The target is an RNA-binding protein from Alphaproteobacteria.

Target sequence: MRMCGVTRERYPQGALLRFVKGPDGVLVEDVSGRLPGHGVYVVPTVDDIGRLLKKNASAADLETVIRRCGVALSRRFLEGLGLARRAGVIRRGLRELEGLLDAGERPFLIVATDVAANTRQKLEGLLHRYRVDGWVEMLDSETLGAACGWSQTVILAVNDPGLVQRLKSDAARWRMFHHPEQGMPVGS

Starting binder sequence: MELTKKEFKRLKKIISKLISKLAKKYKNGSRKAQDDILYFRFKLSRAKNAADLARVLRLIDKFIQ

Here is the predicted structure of the unmutated complex.
């Protein structure tokens, strides 16, 4: 658990975005947590990042930081998919998903934002039959497929516990950044 | 420039398809090109009105040049 430097509420560390103060006093985003130095943490919304920069007297240009954060969050998630592909723990499409569910597995599901209505309906029916409560909807099918070395891919299922933990954390930050209206799962 | 809710959703969907075509075209493109396309997707996800949609289209137009 870590405290958000703006809201002052506590969150799982993977739900927050880390910033590090450089020698010039400018806060730099650290999506992967690898930069040296003392970190400050913030709920990864545009508004909260702007407040963090102001509170810490950072000279960083907000638009530039927001652009870099958006790209970095997407890239971080896509790297996780690439890792899952190389580790052989990612499946694609409804047929493979049904096989996992029938075997009693409950994978982490990612669905492209451009999923066709017919495919969405089939997915919803399948998940209802196996009592699965949902998926994360993010990015487009071309981008998701490319991360795995595949062509256009609409449905991805990951079943490795360690990679799932990372992917869920990265997706939650991505969602907070791209769709803050949907809020954090933690109380409203 | 105000749009109805239905018109906004339609235009946003059209722009989303355009960005997906760029993602396909630049699947093996430079890191910069791929990052630009991710940025267009982010800007579209945050769009609230016609001016925001126009801004995304201008970014795409500049990218294509």

Every structure and outcome here is a computed prediction, and none has been confirmed by experiment.

## Positions 34, 41 and 42

Do the binder swaps Q34D, R41Y and F42Y together help or harm binding? They harm it badly, by prediction. In the parent sequence, meaning the best design so far, Gln34 hydrogen-bonds to target Arg75, Arg41 forms a salt bridge with target Asp140, and Phe42 packs against target Ile66, Phe177 and His178. The variant has no reliable pose. Losing the charge pair or pushing a hydroxyl into a largely nonpolar patch could each be responsible.

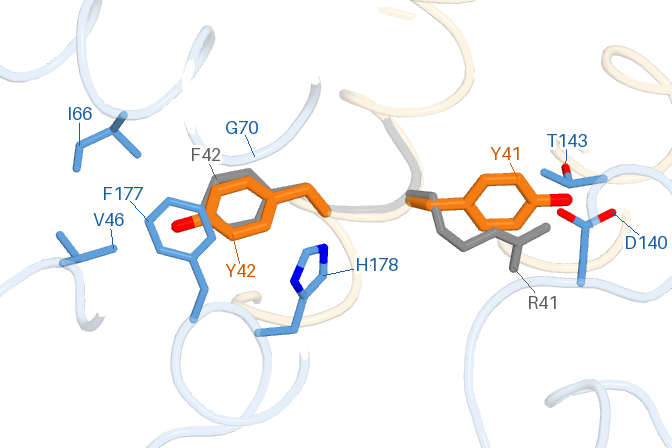
F42Y and R41Y, laid onto the parent's pose near target Ile66, Asp140, Phe177 and His178, with old side chains gray, new ones orange and target residues blue. The close-ups each come from a single predicted structure, whose polar contacts are dashed; the discussion ignores those that don't recur across predictions.

## Position 36

Does D36W represent an improvement? No, it is a large predicted regression. The binder's Asp36 makes a salt bridge with target Arg67, and with tryptophan there the model cannot place the binder confidently. A bulky, neutral ring is probably a poor substitute for that negative charge.

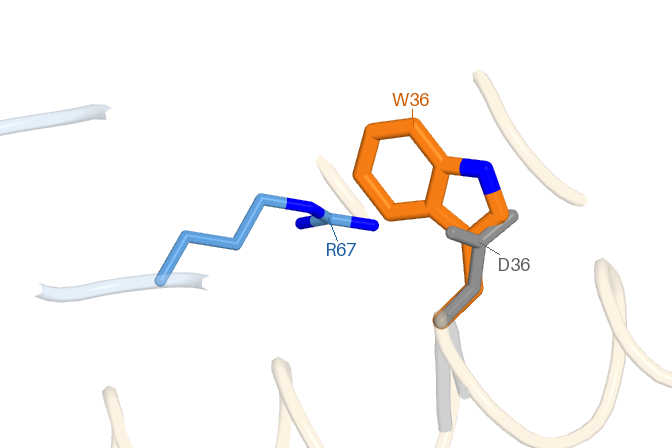
D36W, laid onto the parent's pose beside target Arg67.

## Position 23

Should we expect A23L to boost binding? No, expect a steep decline. Ala23, in the binder's first helix, only grazes target Asp140, Glu142 and Thr143, and the leucine variant finds no convincing pose. Leucine may be too large or too greasy for this polar spot.

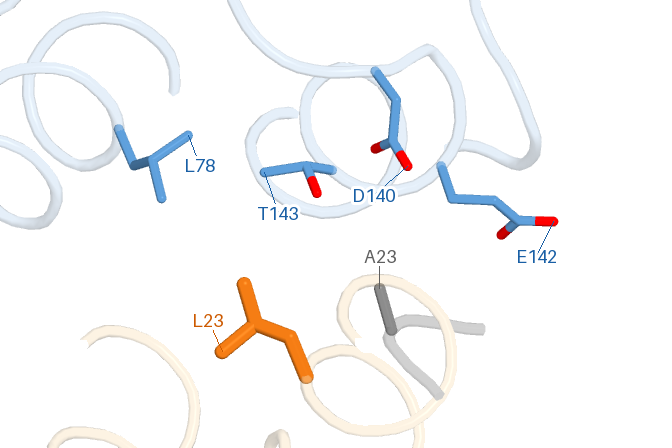
A23L near target Leu78, Asp140, Glu142 and Thr143.

## Positions 31, 41 and 42

Would you expect R31K, R41N and F42D to help the binder engage the target? No, they should hinder it severely. The binder's Arg31 lies against target Arg75 despite their like charges, and lysine keeps that charge. Asparagine, however, cannot form the salt bridge to target Asp140, and aspartate puts a charge where the Phe42 ring packed. No dependable pose emerges, and the blame cannot be divided among the swaps.

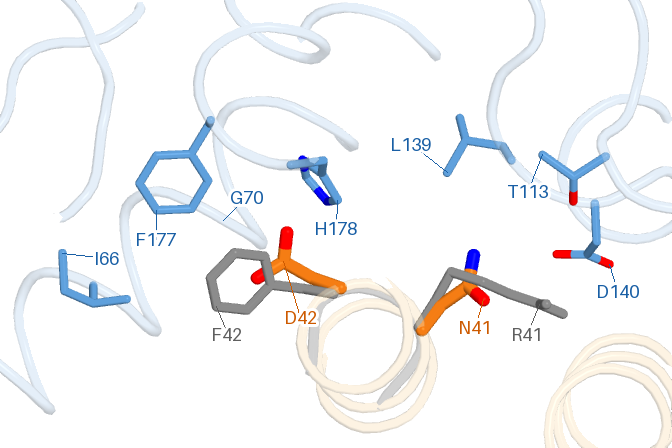
F42D and R41N, laid onto the parent's pose near target Ile66, Asp140, Phe177 and His178.

## Position 24

Does K24R help or harm? Neither, really, in the prediction. Lys24 of the binder rests against target Glu142, and arginine keeps that contact while adding a salt bridge. Charge pairs at an exposed edge compete with water, which may explain why this one brings no benefit. The parent sequence keeps lysine.

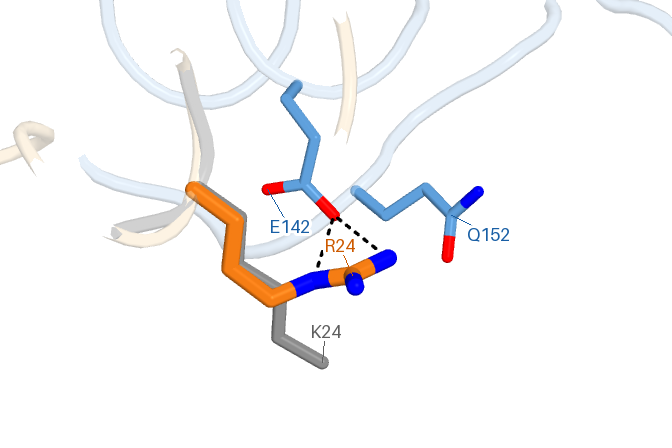
K24R beside target Glu142 and Gln152.

## Position 43

Is the K43T variant an improvement? No, it is computed to be much worse. The binder's Lys43 only brushes target Glu63, yet the threonine variant has no trustworthy pose. So faint a contact hardly explains the result. Longer-range attraction may matter, or threonine, which branches close to the backbone, may unsettle the second helix.

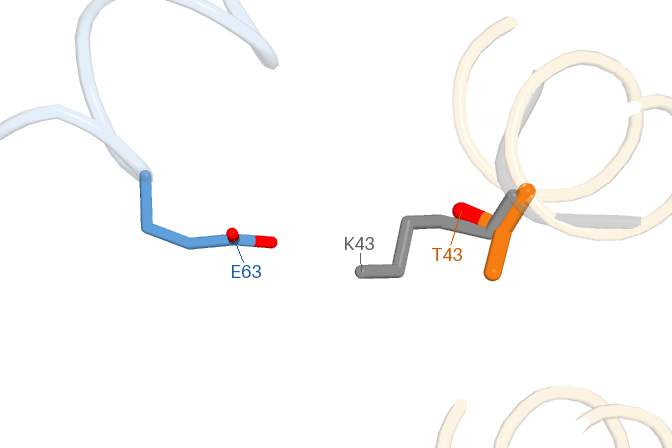
K43T near target Glu63.

## Positions 20, 45 and 48

Should S20Y, S45L and K48R together strengthen binding? No, a sharp drop is likely. On the binder, Ser20 skims target Asp114, Asp140 and Glu142, Ser45 packs against target His178, and Lys48 sits in a loop without a lasting contact. The model cannot settle on a pose for the variant. Tyrosine might crowd the acidic patch, but no swap is tested alone.

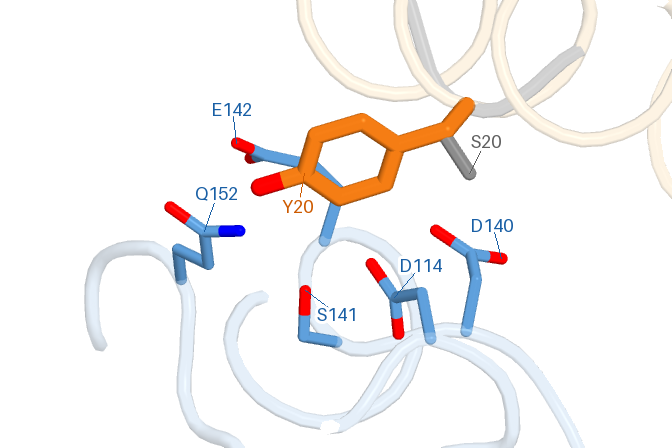
S20Y, laid onto the parent's pose near target Asp114, Asp140 and Glu142.

## Position 27

Would you expect K27G to help engagement? No, it should hinder it. Lys27, in the loop after the binder's first helix, packs against target Ala146 and hydrogen-bonds to the backbone of target Trp150. The glycine variant's pose is uncertain. With no side chain, it presumably gives up that packing and loosens the loop.

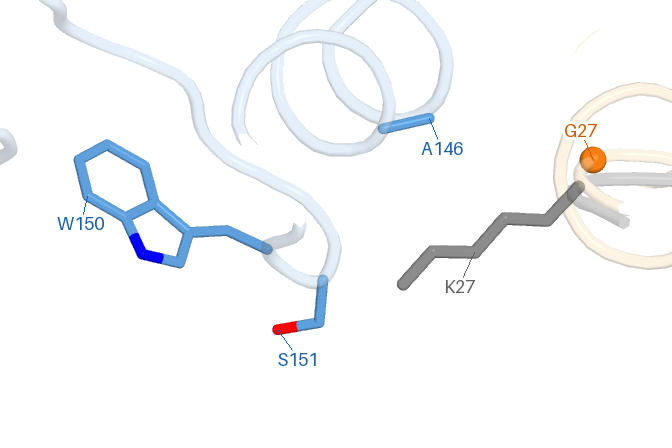
K27G near target Ala146, Trp150 and Ser151.

## Position 27 again

Does K27R help or harm binding? It helps greatly, according to the prediction. The binder's Arg27 meets the same target partners as lysine, Ala146 and the Trp150 backbone, so the contacts alone do not account for the gain. Arginine's longer reach and flat tip, rich in hydrogen-bond donors, may hold them better. That reading also fits the decline with glycine. K27R joins the parent sequence.

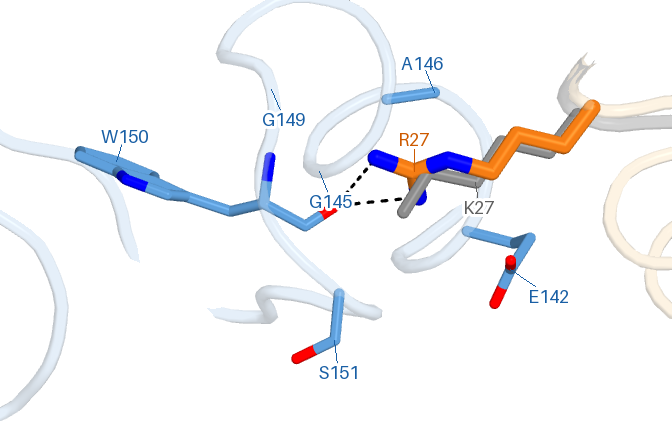
K27R near target Glu142, Ala146, Trp150 and Ser151.

## Positions 34, 36 and 38

Do Q34K, D36L and L38I add up to an improvement? No, the model predicts a major regression. The binder's Gln34 now only just reaches target Arg75, Asp36 pairs with target Arg67, and Leu38 lies against target Ser74. The variant has no credible pose. Adding a positive charge and removing a negative one probably suits this arginine-bearing surface poorly, though isoleucine's shape could also contribute.

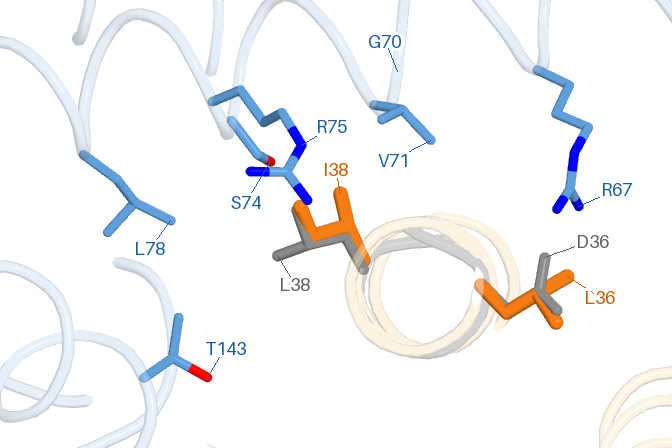
L38I and D36L, laid onto the parent's pose near target Arg67, Val71, Ser74 and Arg75.

## Positions 23, 39 and 42

Should we expect a boost from A23E, Y39W and F42W? No, expect a large decline. In the current parent sequence, Ala23 packs against target Glu142, Tyr39 against target Arg67, and Phe42 against target Ile66, Phe177 and His178. The variant cannot be placed reliably. Glutamate may repel the target's Glu142, and either tryptophan may be too big for its site.

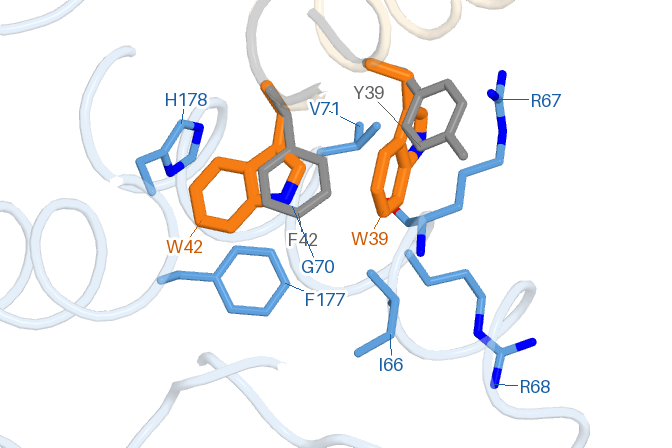
Y39W and F42W, laid onto the parent's pose near target Ile66, Arg67, Phe177 and His178.

## Positions 38, 39 and 42

Would L38F, Y39D and F42S help the binder engage? No, they should set it far back. These swaps enlarge the side chain facing target Ser74 and remove the rings that cover target Arg67 and the patch around target Phe177. No firm pose results. Aspartate could in principle pair with the arginine, but any such benefit seems outweighed by the combined changes in packing.

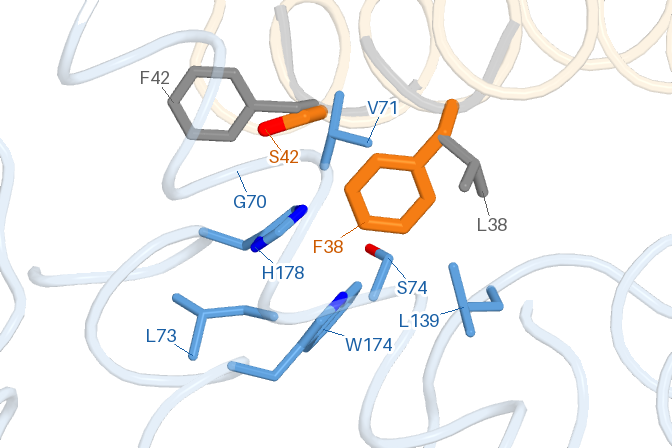
F42S and L38F, laid onto the parent's pose near target Val71, Ser74, Trp174 and His178.

## Position 38

Does L38H help or harm? It does heavy harm to predicted binding. The binder's Leu38 fits against target Ser74, and histidine leaves the pose unresolved. A rigid, polar ring probably fits less well than leucine. The isoleucine and phenylalanine variants, though they carry other swaps, are consistent with a need for leucine's particular shape.

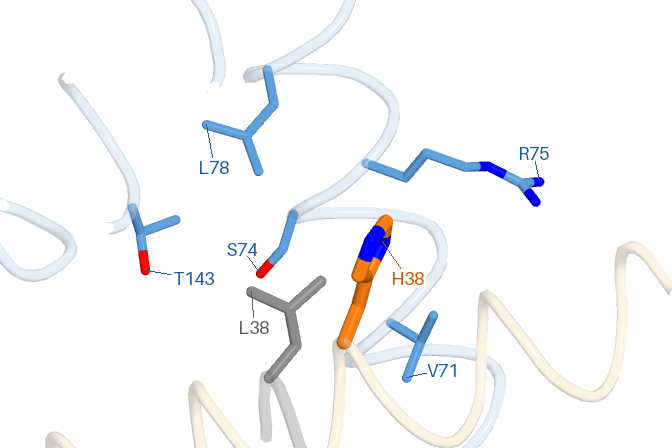
L38H near target Val71, Ser74, Arg75 and Leu78.

## Positions 31, 35 and 41

Is the variant with R31Y, D35T and R41L an improvement? No, it is predicted to be far worse. In the parent sequence, Arg31 lies against target Arg75, Asp35 touches target Val71 and forms a salt bridge with that same arginine, and Arg41 pairs with target Asp140.

The variant adopts a different pose. Its Tyr31 packs against target Phe108, Trp135, Val136, Lys168 and Pro185, Thr35 grazes that proline, and Leu41 packs against target Tyr11 with a backbone hydrogen bond. Losing both salt bridges may have released the binder from its site, and the new contacts do not compensate.

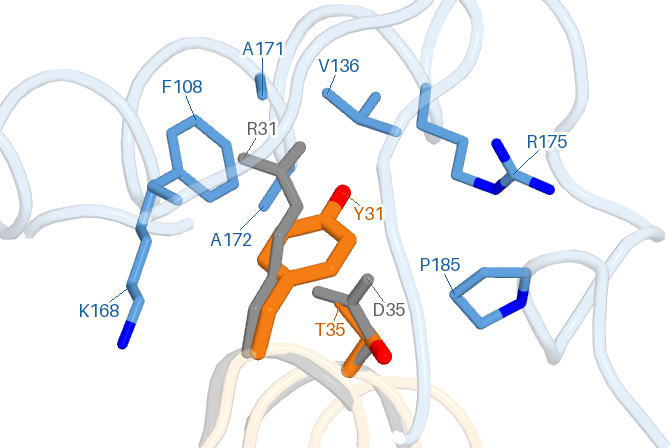
R31Y and D35T, with the old binder laid onto the new pose, near target Phe108, Val136, Lys168 and Pro185.

## Positions 31, 45 and 46

Should R31I, S45G and R46M boost binding? No, a large fall is likely. The binder's Ile31 hardly reaches target Arg75, and Gly45 hardly reaches target His178, where the old side chains both packed. Met46 keeps Arg46's contact with target His178 but loses target Val46. All three contacts thin out, which plausibly outweighs relieving the repulsion between two arginines.

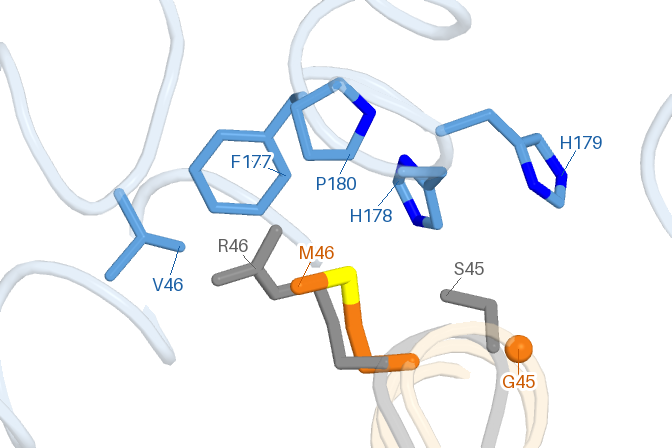
R46M and S45G near target Val46, Phe177, His178 and Pro180.

## Position 23 again

Would you expect A23T to help the binder engage the target? Yes, it should help. The binder's Ala23 packs against target Glu142, whereas Thr23 packs against both Glu142 and Thr143. The binder's Phe42 also gains contact with target Gly70. Small and polar, threonine seems to fill the gap without leucine's bulk or glutamate's charge. A23T is carried into the parent sequence.

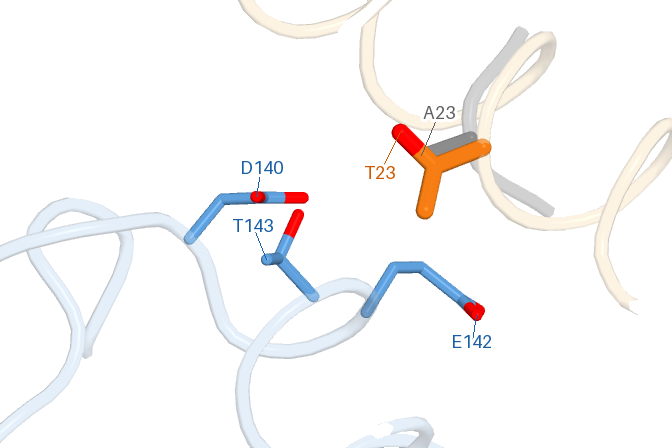
A23T beside target Asp140, Glu142 and Thr143.

## Position 62

Does K62E help or harm? Neither, as far as the model can tell. Position 62, in the binder's third helix, makes no persistent target contact with either charge, which probably explains the indifference. Elsewhere, the binder's Arg46 gains a hydrogen bond to the backbone of target Phe177, without an overall gain. The parent sequence stays unchanged.

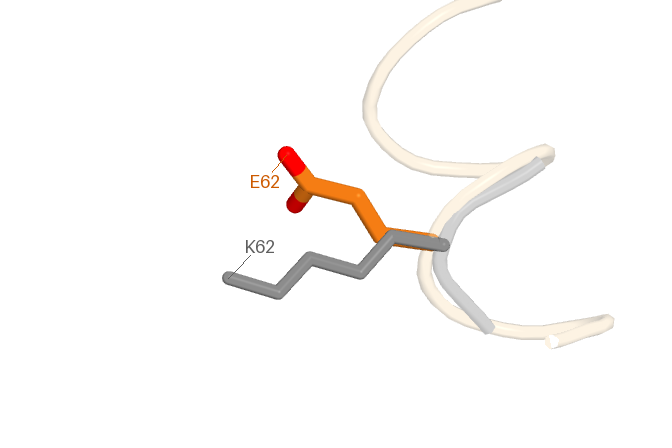
K62E, with no target residue close enough to draw.

## Positions 4, 32 and 45

Do T4N, K32E and S45I represent an improvement? Yes, a predicted improvement. Binder positions 4 and 32 have no regular target contact before or after. Ser45 packs only against target His178, while Ile45 spreads across target Trp174, His178 and His179. The binder's Arg46 also gains the hydrogen bond to target Phe177's backbone, and Phe42 loses target Gly70.

Isoleucine's wider cover of these rings is the likeliest cause, but it is not isolated, and the earlier variant containing Leu45 fares poorly, perhaps through its other swaps or leucine's shape. All three swaps are kept.

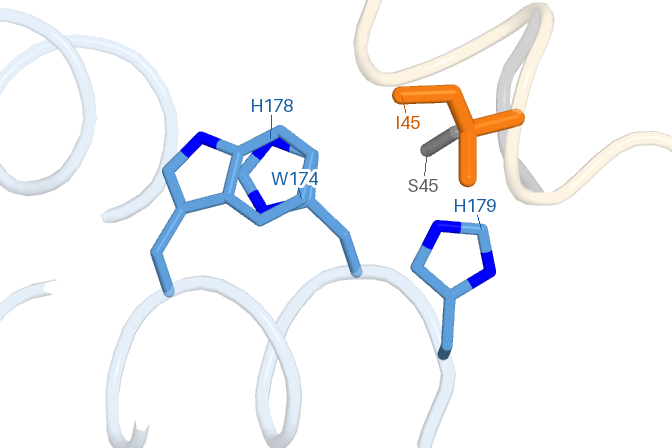
S45I against target Trp174, His178 and His179.

## What the predictions favor

The best design overall carries T4N, A23T, K27R, K32E and S45I. Its modelled interface is confident, and its predicted binding is far better than at the start.

Final binder sequence: MELNKKEFKRLKKIISKLISKLTKKYRNGSREAQDDILYFRFKLIRAKNAADLARVLRLIDKFIQ

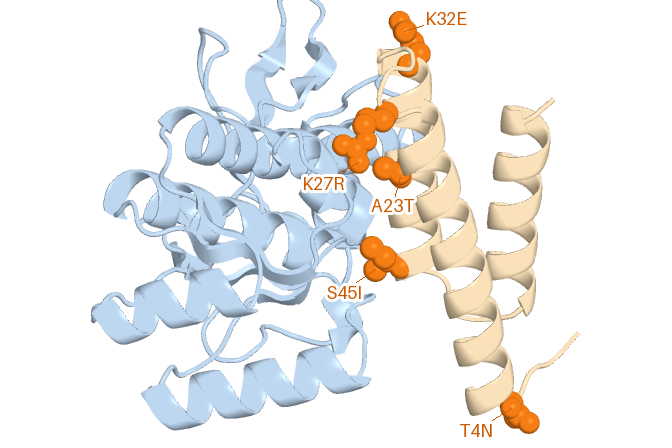
The whole final complex, with the target pale blue, the binder pale orange and the side chains that differ from the start as orange spheres.

The binder's second helix carries most of the interface. The predictions favor nonpolar side chains of well-matched size there: Leu38 against target Val71 and Ser74, Phe42 against target Ile66, Phe177 and His178, and Ile45 against the neighbouring target rings. Around them, the binder's Asp35 and Asp36 pair with target Arg75 and Arg67, and Arg41 pairs with target Asp140. Binder residues Arg31, Gln34, Tyr39 and Arg46 add packing or hydrogen bonds. Of all these, only positions 36 and 38 are tested alone.

Along the first helix and its loop, the predictions favor small polar residues at binder positions 20 and 23, where serine hydrogen-bonds to target Asp140 and threonine packs against target Glu142 and Thr143. Lysine and arginine serve about equally at 24, while arginine is strongly preferred at 27, facing target Ala146 and Trp150.

They disfavor leucine at binder position 23, glycine at 27, histidine at 38 and threonine at 43. More broadly, they argue against giving up the second helix's salt bridges or changing the size or polarity of Phe42.